The target is 3-ketoacyl-(acyl-carrier-protein) reductase from Pseudomonadota.

Target sequence: MIEHLKLAGKVALVQGGSRGIGAAIVQRLAKEGAAVAFTYVSSEVSALEIQDSIVANGGRALAIRADSADEKAIRQAVQTTAETLGRLDILVNNAGILAIAPLNEFSMQDFDKTLAINVRSVFIASQEAARHMEEGGRIINIGSTNADRMPFAGGATYAMSKSALIGLTKGMARDLGPQGITVNNVQPGPVDTDMNPAQGEFAETLKALMALPRYGTSDEIASFVAYLAGPEAGYITGASLTIDGGFSA

Starting binder sequence: SRNEPNLDATPEELQEKGEELVQELIEMAGGVELDPYEYEFLLQIAKVSTKFFGMDQFFLIVAVMLN

Every structure described here, and every gain, loss or tie in binding, is computed rather than measured.

## Round 1: Positions 56 and 62

On a quick pass, Asp56Trp/Val62Tyr is predicted to hurt binding. In the binder's third helix, Asp56 rests against the target's Phe202, while Val62 only grazes its Met195 and Asn196. The variant has no reliable pose. The large rings may crowd the interface, but neither can be singled out.

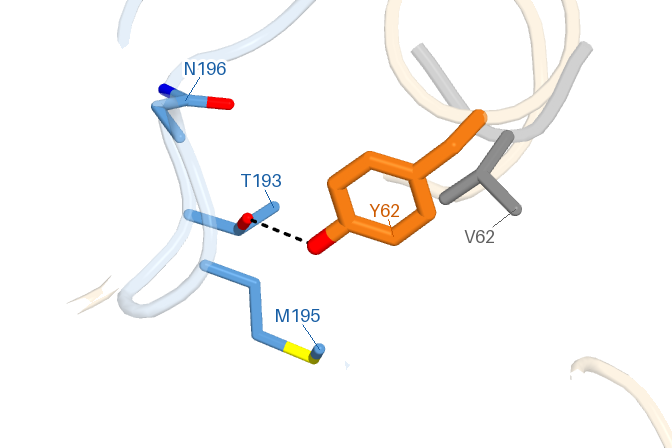
Val62Tyr near Thr193, Met195 and Asn196, with the old side chain gray, the new one orange and target residues blue. Dashes in these pictures mark polar contacts in a single prediction; only those that persist from model to model count as bonds in the text.

## Round 2: Position 60

What Leu60Ile produces is essentially unaltered predicted binding. Leu60, in the third helix, lies against the target's Phe152 and Phe202. Isoleucine, equally hydrophobic but branched nearer the backbone, keeps only Phe152. The starting design remains the incumbent.

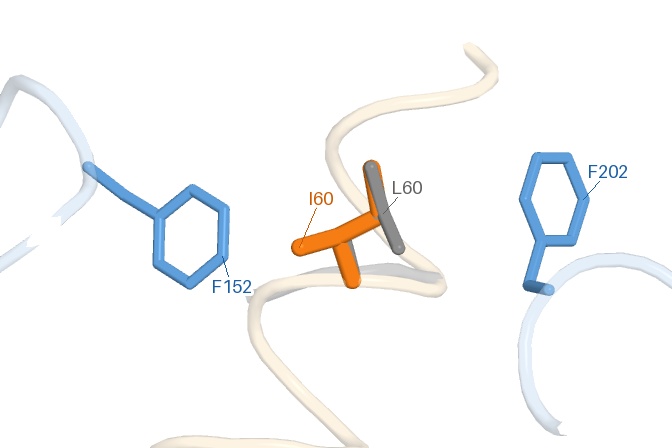
Leu60Ile beside the target's Phe152 and Phe202.

## Round 3: Positions 66 and 67

The computed affinity conferred by Leu66Trp/Asn67Gln roughly equals the incumbent's. In the binder's tail, Trp66 trades the target's Leu98 for Met195, and Gln67 stays against its Ile21, adding a hydrogen bond between backbones. However, the binder's Met65 loses the target's Ile100, Met150 and Tyr158. Gains and losses may cancel, and neither replacement is kept.

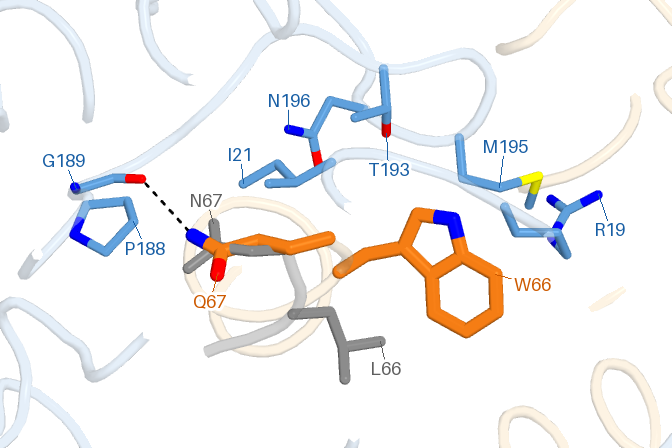
Leu66Trp/Asn67Gln near the target's Arg19, Ile21 and Met195.

## Round 4: Positions 52, 56 and 67

The binder bearing Phe52Val/Asp56Trp/Asn67Met is predicted to underperform the incumbent. No dependable pose emerges. Valine offers less surface where the binder's Phe52 covers the target's Pro102 and Glu105, and methionine removes the tail's amide side chain near the target's Ile21. Trp56, shared with round 1, is a suspect, though it is not tested alone.

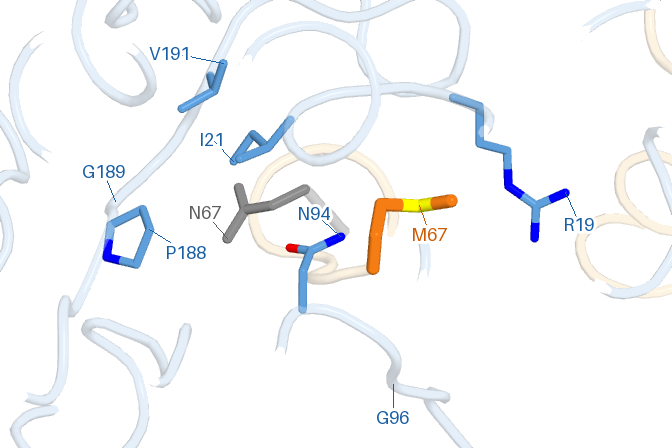
Asn67Met laid onto the incumbent's pose, near the target's Arg19, Ile21 and Asn94.

## Round 5: Positions 38 and 66

At first pass, Glu38Lys/Leu66Phe looks neutral for predicted binding. Glu38, in the binder's second helix, forms a salt bridge with the target's Arg19. With the charge reversed, the pose shifts and Lys38 pairs with the target's Asp192 and Asp194. Phe66 leaves the target's Leu98 for Asp192 and a backbone hydrogen bond with Val191. New partners apparently compensate for old ones, and the incumbent stays.

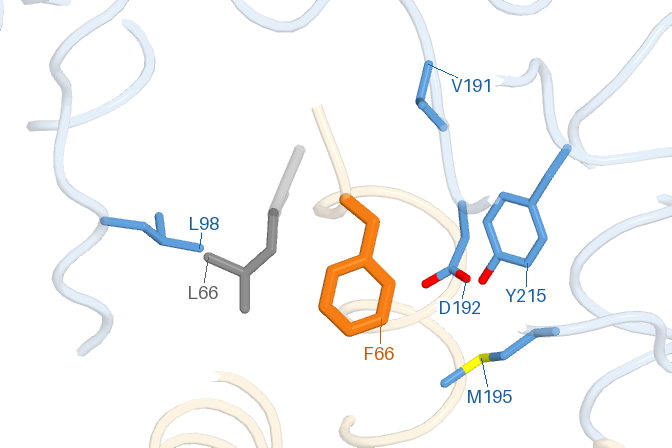
Leu66Phe among the target's Leu98, Val191 and Asp192.

## Round 6: Position 38

Glu38Tyr produces about the same modelled binding as the incumbent. Tyrosine gives up the salt bridge but hydrogen-bonds to the target's Arg19 and lies against both it and Met195. A negative charge therefore seems dispensable here. The replacement is not adopted.

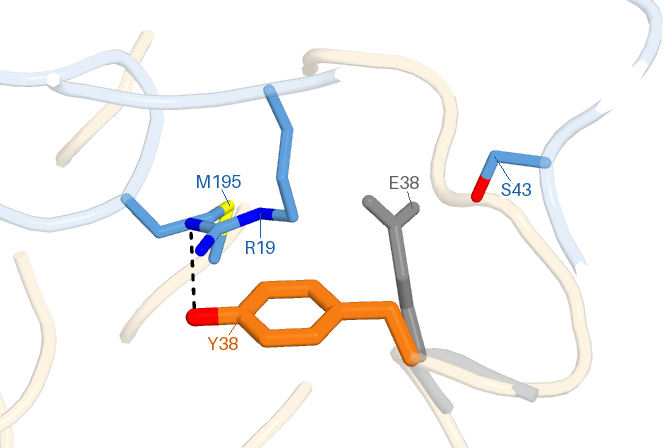
Glu38Tyr with the target's Arg19, Ser43 and Met195.

## Round 7: Positions 35 and 66

The predicted affinity conferred by Asp35Ser/Leu66Phe trails the incumbent's. The variant cannot be placed with confidence. Asp35, in the loop before the binder's second helix, hydrogen-bonds to the target's Ser43, which a shorter serine may not reach. Phe66 is tolerated in round 5, so suspicion falls on Ser35, although that round also loses this bond without an overall penalty.

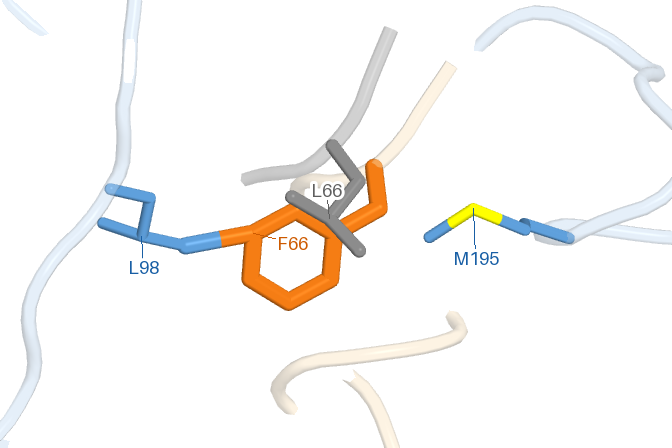
Leu66Phe near the target's Leu98 and Met195.

## Round 8: Positions 41 and 66

The binder bearing Phe41Gln/Leu66Trp is predicted to outperform the incumbent by a wide margin. Phe41, in the second helix, simply leans on the target's Leu98. Gln41 hydrogen-bonds to that residue's backbone and rests on Ile97, so its amide plausibly satisfies a polar group that a phenyl ring cannot. Trp66 keeps the target's Leu98 and extends to Arg19 and Met195.

Trp66 brings no net gain alongside Gln67 in round 3, so Gln41 or the combination may be what matters. Both replacements enter the new incumbent.

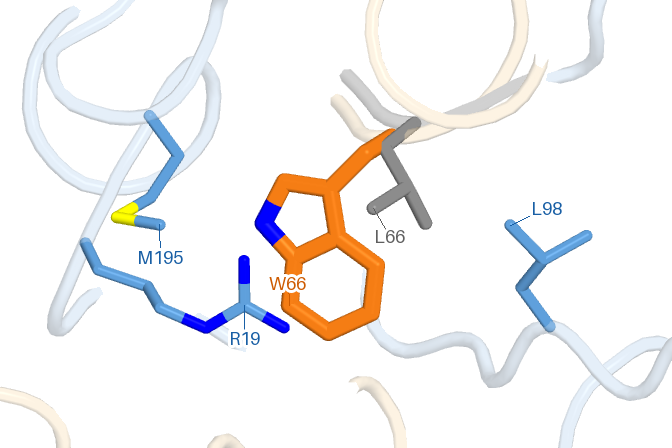
Leu66Trp against the target's Arg19, Leu98 and Met195.

## Round 9: Positions 35, 37 and 53

A quick look at Asp35Gln/Tyr37Phe/Phe53Leu gives a predicted loss of binding. The binder's Asp35 now hydrogen-bonds to the target's Ser42 and Ser43, whereas Gln35 bonds only to Ser42. In the second helix, Phe37 loses tyrosine's contact with the target's Ile97, and Leu53 scarcely reaches the target where Phe53 covers its Pro102 and Ala153. Any of these losses could contribute, and the set is dropped.

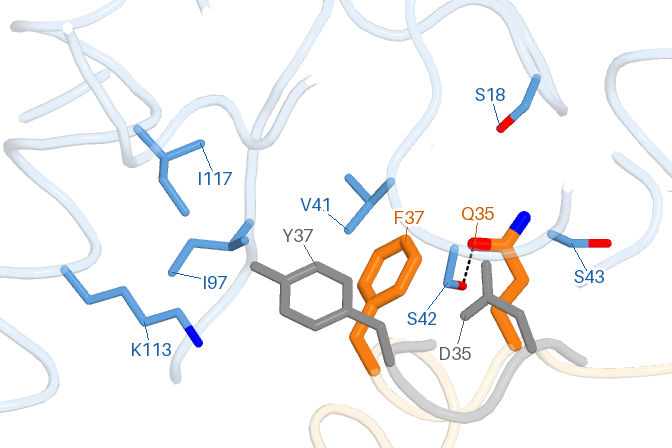
Asp35Gln/Tyr37Phe near the target's Val41, Ser42, Ser43 and Ile97.

## Round 10: Position 56

What Asp56Asn produces is little change in predicted binding. Asparagine is similar in size and rests on the target's Phe202 just as aspartate does, suggesting that the charge contributes little. The incumbent keeps Asp56.

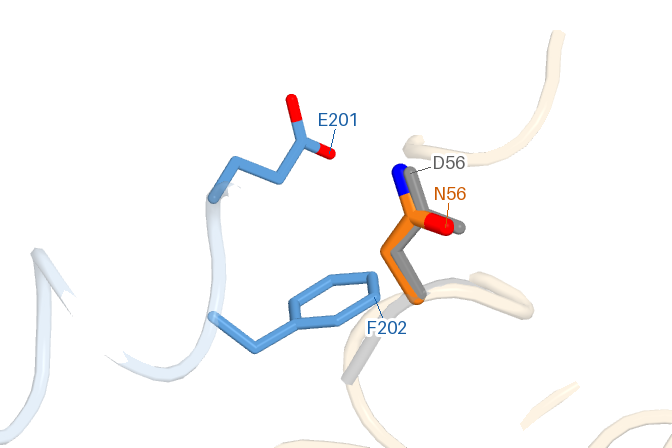
Asp56Asn beside the target's Glu201 and Phe202.

## Round 11: Positions 45, 48 and 61

The expected affinity conferred by Ile45Asn/Val48Arg/Ile61Met falls below the incumbent's. The original side chains, from the second and third helices, surround the target's Ile100. Asn45 and Arg48 hydrogen-bond to the target's backbone there, and Arg48 forms a salt bridge with its Asp110. But Asn45 no longer packs against the target's Leu98, Met61 loses its Phe152, and the binder's Met65 leaves Ile100 and Met150.

Polar groups must shed water to bind, and these new bonds probably do not repay that cost and the lost hydrophobic packing. None of the replacements is kept.

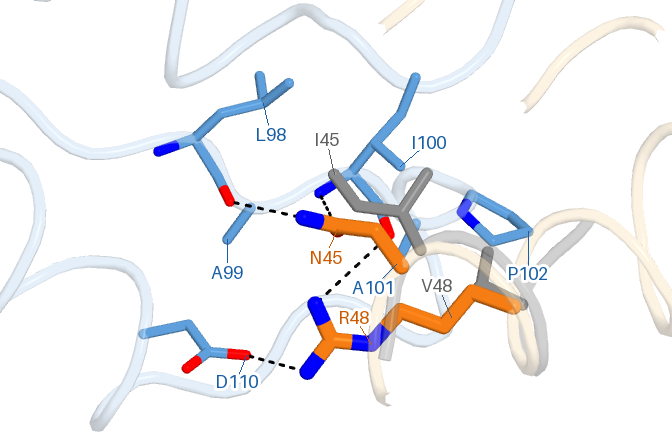
Ile45Asn/Val48Arg around the target's Leu98, Ile100, Ala101 and Asp110.

## Round 12: Positions 29, 38 and 67

The binder bearing Ala29Ser/Glu38Tyr/Asn67Gln outperforms the incumbent in the prediction. Ser29, in the first helix, keeps alanine's contact with the target's Met195. Tyr38 lies against its Arg19 without the salt bridge. Gln67 retains the target's Ile21 and, being longer than asparagine, reaches a hydrogen bond with the backbone of its Gly143.

That bond is a plausible contributor, but Tyr38 and Gln67 each appear in earlier neutral variants, so credit cannot be assigned. All three replacements are carried forward.

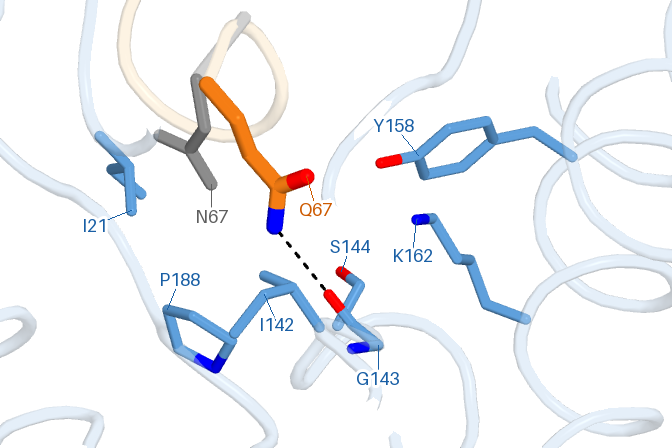
Asn67Gln near the target's Ile21, Gly143 and Ser144.

## Round 13: Positions 35, 41 and 66

On a quick pass, Asp35Thr/Gln41Ile/Trp66Gly is predicted to hurt binding badly. No trustworthy pose is found. The variant removes the carboxylate that bonds to the target's Ser42 and Ser43, the glutamine beside its Ile97, and the ring spanning its Arg19, Leu98 and Met195. Their separate costs are unknown, and the incumbent stands.

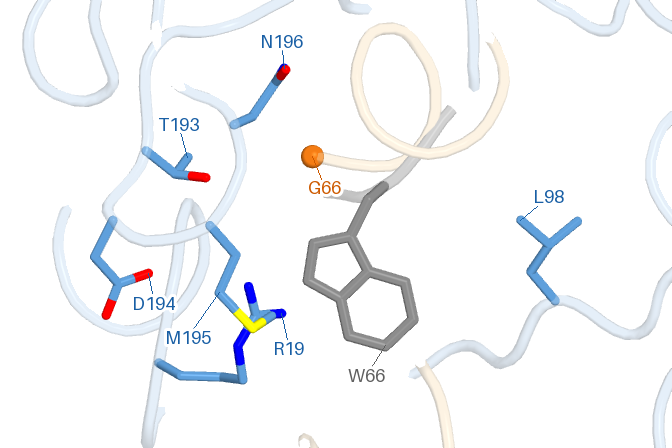
Trp66Gly near the target's Arg19, Leu98 and Met195.

## Round 14: Position 63

What Ala63Met produces is tighter predicted binding. Ala63, in the third helix, touches the target's Pro197, Leu206 and Tyr215. Methionine keeps these, extends to Ala198, Phe202 and Thr205, and forms a hydrogen bond with Tyr215 involving the backbone. Its flexible, nonpolar chain appears to fill room that alanine leaves empty. The gain belongs to this single replacement, which joins the incumbent.

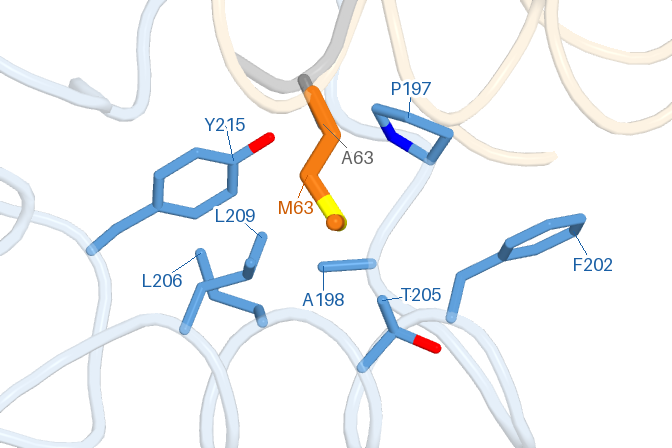
Ala63Met among the target's Pro197, Phe202, Thr205, Leu206 and Tyr215.

## Round 15: Positions 29, 63 and 67

The computed affinity conferred by Ser29Tyr/Met63Glu/Gln67Asp trails the incumbent's by far. Tyr29 touches the target's Pro197 but loses serine's hydrogen bond to the backbone of Asn196, present in the incumbent. Glu63 hydrogen-bonds to the target's Tyr215 yet abandons Pro197, Ala198, Phe202 and Thr205. Asp67 exchanges the target's Ile21 and Gly143 for a backbone hydrogen bond with Arg19. A charge in the largely hydrophobic pocket around position 63 is a likely cost, though it is not isolated. The set is rejected.

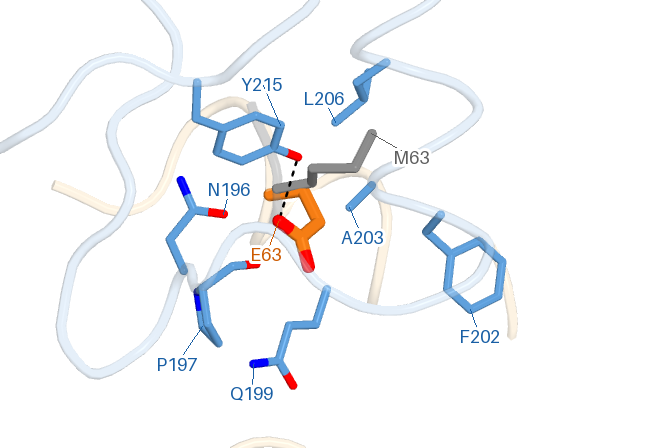
Met63Glu near the target's Pro197, Phe202, Leu206 and Tyr215.

## What the target wants

The best design comes from round 14 and carries Ala29Ser/Glu38Tyr/Phe41Gln/Ala63Met/Leu66Trp/Asn67Gln. Its interface is confidently modelled, and its predicted binding is far better than the starting design's.

Final binder sequence: SRNEPNLDATPEELQEKGEELVQELIEMSGGVELDPYYYEQLLQIAKVSTKFFGMDQFFLIVMVMWQ

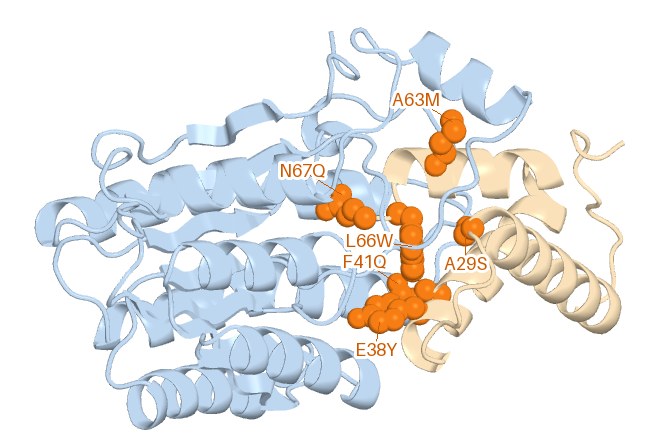
The final complex, with the target pale blue, the binder pale orange and side chains that differ from the start as orange spheres.

The predictions favor hydrophobic coverage of two target regions. Around Leu98, Ile100, Pro102 and Phe152, the binder supplies Ile45, Val48, Phe52, Phe53, Ile61 and Met65. Between Pro197, Phe202, Leu206 and Tyr215, they favor a long nonpolar side chain at binder position 63, with Met63 the best-isolated gain.

They also favor a broad ring at binder position 66, across the target's Arg19 and Met195, and well-placed polar groups on the binder: Gln41, Gln67 and Ser29 toward the target's backbone, and Asp35 toward its Ser42 and Ser43. Support for these comes only from combined replacements. Binder position 38 accepts varied chemistry, and positions 56 and 60 tolerate conservative changes.

With the same caution about combinations, the predictions argue against tryptophan at binder position 56, smaller side chains at 52, 53 and 66, and replacing Asp35. They also disfavor trading hydrophobic packing at 45, 48 or 63 for polar or charged groups, even when those groups form new bonds.